# Reading a nanobody interface with an Acidovorax HNH domain-containing protein

Target, an HNH domain-containing protein from an unclassified Acidovorax (possibly a single domain of it): MKKLASLRRKAFQAQNCRCFYCQLPMWDGDGEAEFVERYHLTVALARLLRATAEHLEARQDGGRDTAANIAAACFHCNSMRHKGRPRAAPSPVQYRNRVQARIAAGKWHPAIKHLQKADQAGIVS

Starting nanobody: QVQLVESGGGLVQAGGSLRLSCAASGFTVSTIDNYWYRQAPGKEREWVAAIWTFGNSTEYADSVKGRFTISRDNAKNTVYLQMNSLKPEDTAVYYCYVFLIRNYWGQGTQVTVSA

Backbone model:
Amino acid sequence: MKKLASLRRKAFQAQNCRCFYCQLPMWDGDGEAEFVERYHLTVALARLLRATAEHLEARQDGGRDTAANIAAACFHCNSMRHKGRPRAAPSPVQYRNRVQARIAAGKWHPAIKHLQKADQAGIVS
Amino acid sequence: QVQLVESGGGLVQAGGSLRLSCAASGFTVSTIDNYWYRQAPGKEREWVAAIWTFGNSTEYADSVKGRFTISRDNAKNTVYLQMNSLKPEDTAVYYCYVFLIRNYWGQGTQVTVSA
Repeated sequence: MKKLASLRRKAFQAQNCRCFYCQLPMWDGDGEAEFVERYHLTVALARLLRATAEHLEARQDGGRDTAANIAAACFHCNSMRHKGRPRAAPSPVQYRNRVQARIAAGKWHPAIKHLQKADQAGIVS
Repeated sequence: QVQLVESGGGLVQAGGSLRLSCAASGFTVSTIDNYWYRQAPGKEREWVAAIWTFGNSTEYADSVKGRFTISRDNAKNTVYLQMNSLKPEDTAVYYCYVFLIRNYWGQGTQVTVSA
């Protein structure tokens, strides 16, 4: 297993399989089919919740591939943080606060409504 | 059922201290991020503090940094906000908050800081 993938998996497990930014459940490795079935998602939505490696300090700013610097973030949150202007992406702290504010206002992540339906049926615990 | 119940609010003189508690049920506080928000009369609800699962790190709004401390007691499934050096500007209803697929807010506890 490559070092970055190993660090992502360790962060994923330490985060109880939830995204560093939005806290929605994620899947990693071979878990797509089980995740789709468990949460009643389309494959497209489930892929937005795939765990990715997130550098808390970017490599270009001296960040290293270490356990202290790697978090697990879902594909959607990671992509949105870097969308448009990668060099001007907000810091992880700034971005986490922005995502949380949008979630508290009900305005984040395409998969939320599907996950809420699964939660209402008692599938999500 | 996920529930959050705040307690520990009250009236205190400026410079005083209070410790707020958020008793959680229906989930384990150590498994997700926990937040304190507050809402002063006539203002929008604002974020105060967070305690993250990753690295057990904490973050604070600039207005409370150095005066407030968020913590949790996993055995009691409870999150705390220790508020020191209170100012009249800290007067608000304080809410604990979590996101577990849905937004969950406590009922709030009133903190009033008199001059």

The site combined helices and loops. The nanobody's CDR1 lay across target N16, Q23, R96 and Q100, while CDR2 covered a patch around target F20 and V93. CDR3 met the target's hydrophobic L24, I103, I112 and L115 and its polar Q116 and D119.

All structures and binding outcomes here were computed, and none is an experimental result. Numbering is sequential along each chain rather than following an antibody scheme, and residues belong to the binder unless marked as the target's.

## The loops around the site

L100→W was predicted to be tolerated, ranking about level with the start, which remained the current lead. The CDR3 leucine had only grazed target R18, whereas tryptophan rested against target R18, Q23 and P25. Meanwhile T31 lost its contacts with target N16, and F54 lost target A71, which may have offset the added packing.

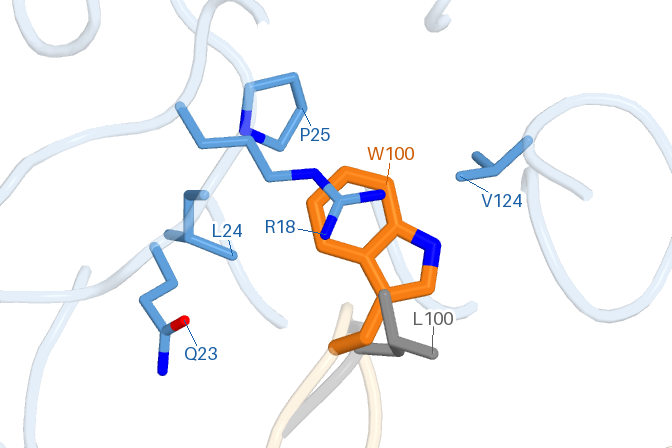
L100→W near target R18, Q23 and P25, with the old side chain in gray, the new one in orange and target residues in blue. Each close-up shows one of several predicted models, with close polar atoms joined by dashes; the text follows the consensus of the predictions, so the two can differ.

W52→T + I101→K ranked worse than the current lead. W52 in CDR2 had covered target F20, V93 and R96, and I101 in CDR3 had nestled among target P25, L115, Q116 and V124. The variant could not be placed reliably, but either shrinking the ring or putting a charge in mostly nonpolar surroundings could have hurt.

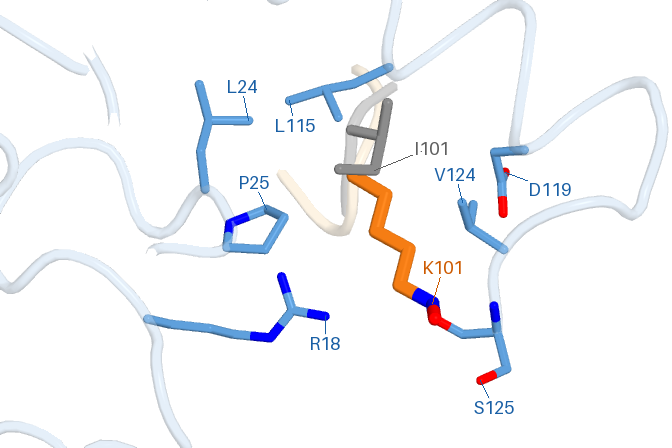
I101→K among target P25, L115, D119 and V124.

T31→V + R102→L was a predicted loss. In CDR1, T31 had made a backbone hydrogen bond to target N16. In CDR3, R102 had bonded to the backbone of target Q116 and formed a salt bridge with target D119. Leucine's side chain can do neither, a plausible cost, although the new binding geometry was uncertain.

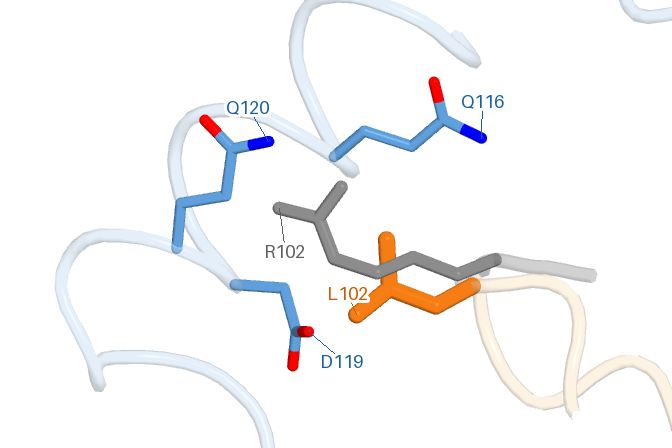
R102→L beside target Q116, D119 and Q120.

T31→L + I101→F was predicted to be damaging. Both swaps added bulk, one beside target N16 and the other near target P25 and L115. Phenylalanine kept position 101 hydrophobic, so shape may have mattered, but there was no dependable structure to show which swap fitted poorly.

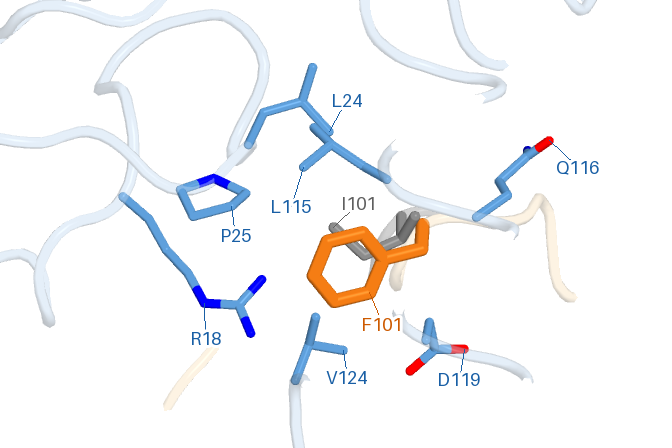
I101→F near target P25, L115, Q116 and V124.

## The surface around target F20 and R96

W52→Y + T53→V ranked better and became the current lead. Tyrosine gave up tryptophan's packing against target F20 and V93, but stayed against target R96 and added a hydrogen bond to it. T53 had skimmed target Q15, and V53 only brushed target A14, Q15 and N16. Elsewhere, D33 lost its salt bridge to target R96. A smaller ring with a polar tip may have suited that arginine, though the two swaps were never separated.

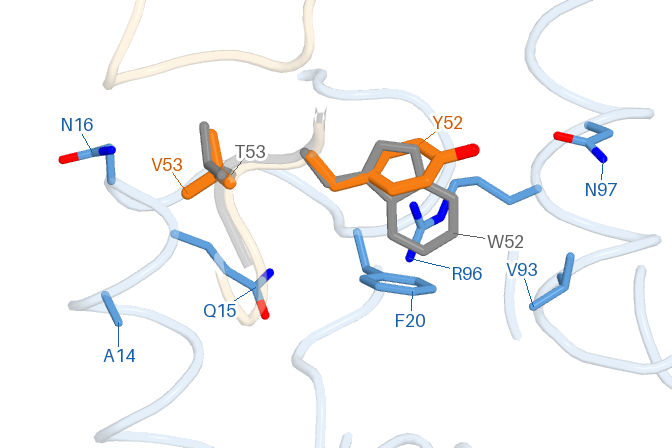
W52→Y + T53→V with target Q15, F20, V93 and R96.

Y35→R + L100→E brought a predicted loss against this new lead. E100 turned a faint contact with target R18 into a salt bridge. However, R35 in CDR1 lost tyrosine's hydrogen bond to target Q100, while still packing there, and put a positive charge near target R96. T31 also lost its bond to target N16. Repulsion and the missing bonds probably outweighed the new charge pair.

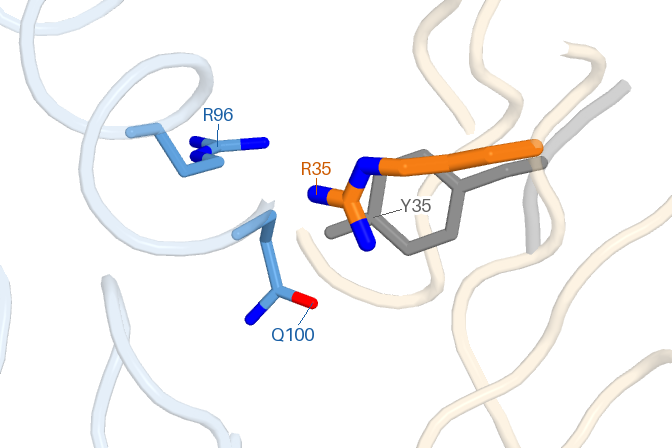
Y35→R beside target R96 and Q100.

Y52→R + E59→F ranked far worse. Y52 had packed and hydrogen-bonded with target R96, and E59, also in CDR2, had leaned on target V93. No trustworthy arrangement emerged for the variant. An arginine facing another arginine was a reasonable suspect, but the bulky phenylalanine could also have contributed.

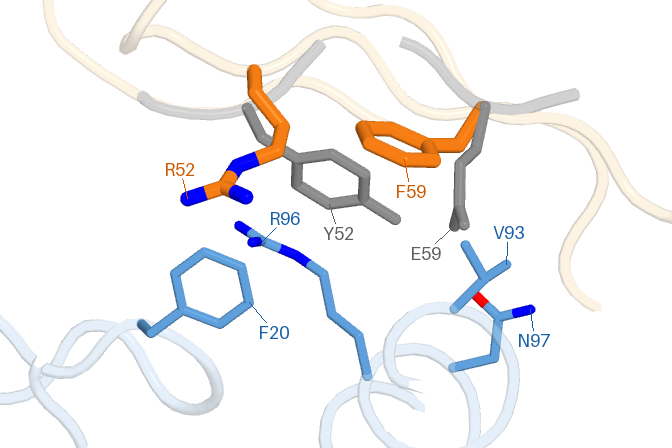
Y52→R + E59→F near target F20, V93 and R96.

For Y52→F + Y104→G, the predicted loss was large. Phenylalanine removed the hydroxyl available for bonding to target R96. Y104 had only glancing contact with target D119, but glycine there could have loosened CDR3. Both explanations were tentative, since the complex could not be modelled with confidence.

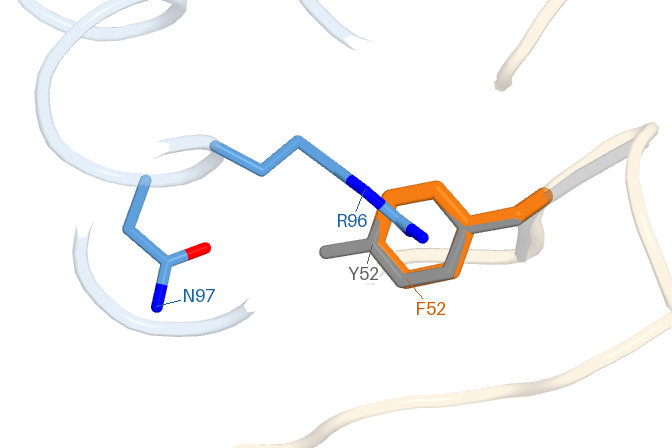
Y52→F laid onto the earlier design's pose, beside target R96 and N97.

D33→L alone was predicted to be advantageous and was carried forward. Aspartate had hydrogen-bonded to target Q23, but no longer paired with target R96. Leucine traded those bonds for packing across target Q23, R96 and Q100, whose polar ends sit on carbon-rich stems that can suit a nonpolar neighbour. Avoiding a partly buried, unpaired charge may also have helped.

The surrounding interface shifted too. Y35 gained a hydrogen bond to target N97, framework W47 settled against that same asparagine, and Y52 reached target F20, while F54 lost target L56.

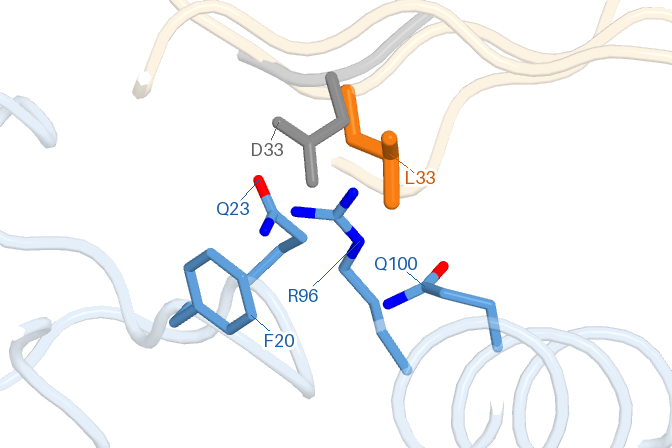
D33→L among target F20, Q23, R96 and Q100.

T31→G + Y52→F ranked far below the current lead. G31 lost the backbone hydrogen bond to target N16 and hardly met that residue, perhaps because glycine made the loop more mobile. F52 covered target F20 and R96 just as Y52 had, the tyrosine no longer showing its hydrogen bond in this lead. F54 also lost target A71, and I101 lost target D119. The contacts pointed toward position 31 without clearing position 52.

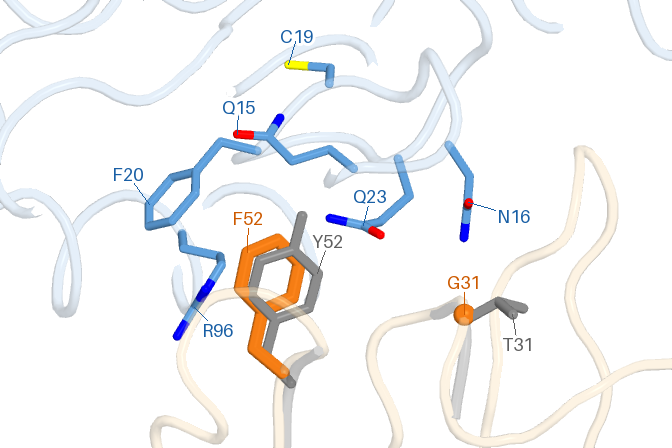
T31→G + Y52→F with target N16, F20 and R96.

## The CDR2 tip and the CDR3 flank

F54→L + R102→H gave a predicted gain, and both swaps entered the current lead. F54 had spread over target A11, Q15, F20, I70 and A71, whereas leucine rested only on target A14. Histidine gave up arginine's salt bridge to target D119 and its bond to the backbone of target Q116. Instead it packed and hydrogen-bonded with target D119, while staying against target Q116 and Q120.

I101 also lost target P25 and D119, so the amount of contact did not explain the gain. The compact histidine may have fitted this helix better, but neither swap was tested alone.

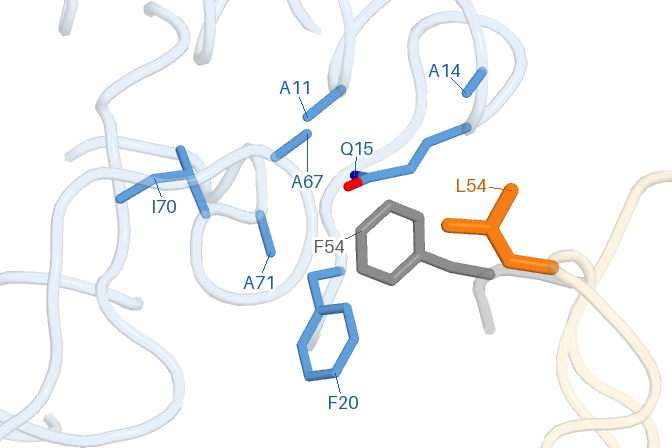
F54→L near target A14, Q15, F20, I70 and A71.

Y97→F + H102→R was predicted to be strongly damaging. Y97 in CDR3 had lain against target A104, while phenylalanine merely skirted target Q100. R102 recovered its salt bridge to target D119 and its bond to the backbone of target Q116. These attractive-looking interactions were not enough, and the cost could have come from losing the tyrosine, the histidine or both.

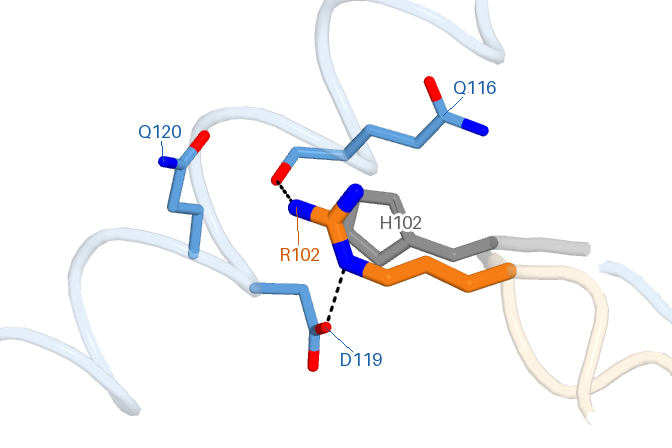
H102→R beside target Q116, D119 and Q120.

I32→L + L54→F also ranked far worse. I32 in CDR1 had scarcely reached target R18, L54 had sat on target A14, and the variant's placement was unresolved. Since earlier leads had accommodated F54, a change in CDR1's internal packing was one possibility, though the contacts could not settle it.

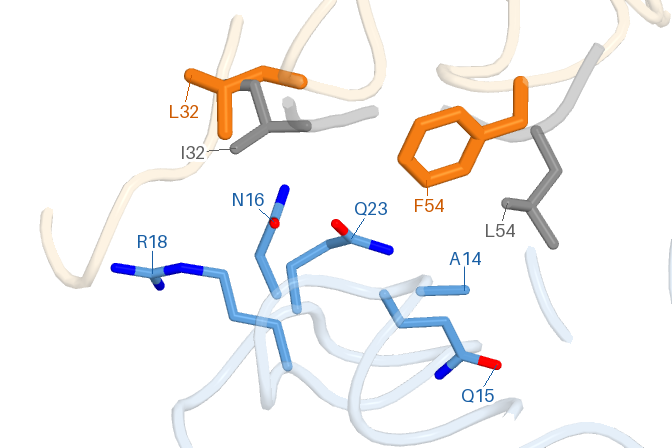
I32→L + L54→F with target A14, Q15 and R18.

On its own, N103→W produced a predicted loss. This CDR3 asparagine had hydrogen-bonded to the backbone of target I103 and A104. Tryptophan kept only the bond to target I103, while packing widely over target I103, A104, G106, I112 and Q116. I101 even regained target P25 and D119. A small polar group matched to the backbone was apparently worth more than the extra surface.

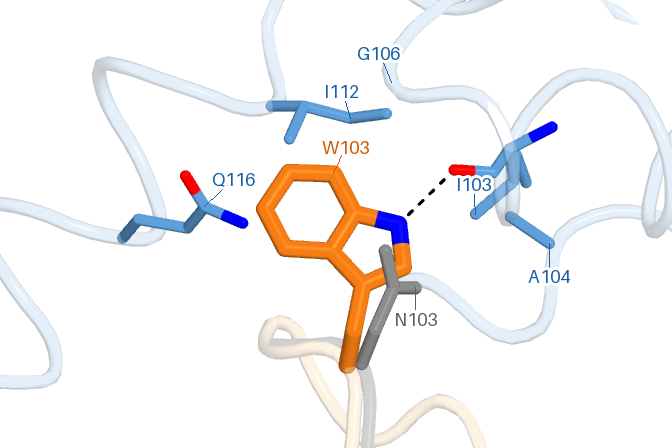
N103→W among target I103, A104, G106, I112 and Q116.

## Along the helices, from target V93 to D119

E59→N + H102→R ranked much worse than the current lead. Asparagine kept glutamate's packing on target V93. Arginine again replaced histidine's fit against target D119 with a salt bridge, this time losing target Q120, while I101 regained target P25. Restoring arginine had now twice accompanied a large loss, which suggested a preference for histidine without isolating it.

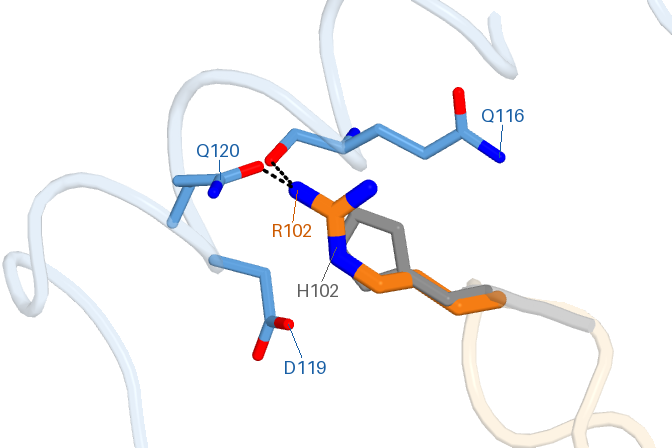
H102→R with target Q116, D119 and Q120.

A large predicted loss followed E59→N + L100→I. N59 still lay against target V93, and I100 lost only leucine's marginal touch on target R18, so the contacts explained little. Because E59→N was shared with the previous variant, glutamate's negative charge may have mattered, perhaps through longer-range attraction to target R96.

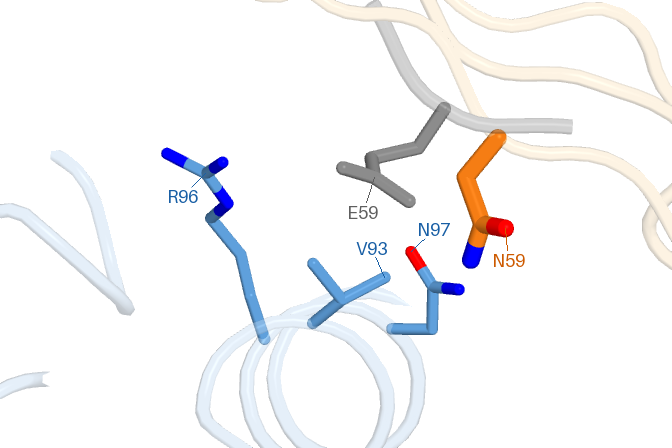
E59→N near target V93, R96 and N97.

L33→T + N103→H was predicted to be severely damaging, and no convincing bound structure was obtained. Threonine probably lacked leucine's nonpolar reach across target Q23, R96 and Q100. Histidine, in turn, may not have reproduced asparagine's bonds to the backbone of target I103 and A104.

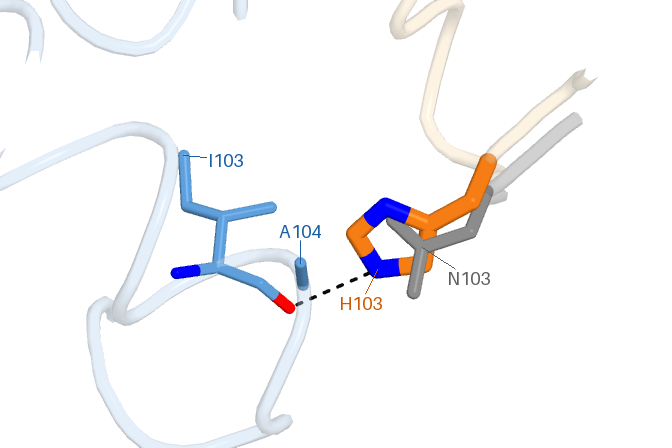
N103→H beside target I103 and A104.

## The whole interface

The best design carried D33→L + W52→Y + T53→V + F54→L + R102→H. It ranked far better than the start, and its interface was predicted with confidence.

Final nanobody: QVQLVESGGGLVQAGGSLRLSCAASGFTVSTILNYWYRQAPGKEREWVAAIYVLGNSTEYADSVKGRFTISRDNAKNTVYLQMNSLKPEDTAVYYCYVFLIHNYWGQGTQVTVSA

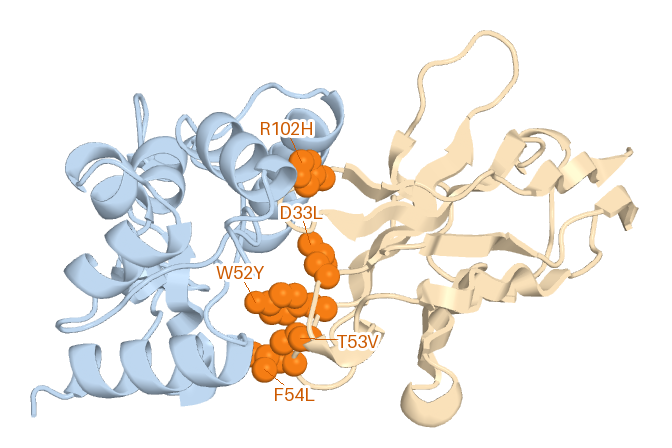
The final complex, with the target in pale blue, the binder in pale orange and side chains that differ from the start as orange spheres.

The predictions favored a nonpolar leucine at 33 against target Q23, R96 and Q100, the only gain traced to a single swap. Around it, the preferred design had Y35 and W47 on target N97, Y52 on target F20 and R96, and E59 on target V93. T31 bonded to target N16, and L54 rested on target A14.

In CDR3, they favored hydrophobic F99 against target L24, I103 and I112, although that position was never varied, along with I101 against target L115 and Q116 and Y97 on target A104. Compact hydrogen-bonding side chains completed the fit, with H102 at target D119 and N103 at the backbone of target I103 and A104.

The clearest thing to avoid was tryptophan at 103. With the caveat that they came in paired swaps, the predictions also disfavored positive charges at 35, 52 and 101, glycine at 31 or 104, and removing the acid at 59. On this target, well-matched side chains appeared to count for more than extra contact area or an added salt bridge.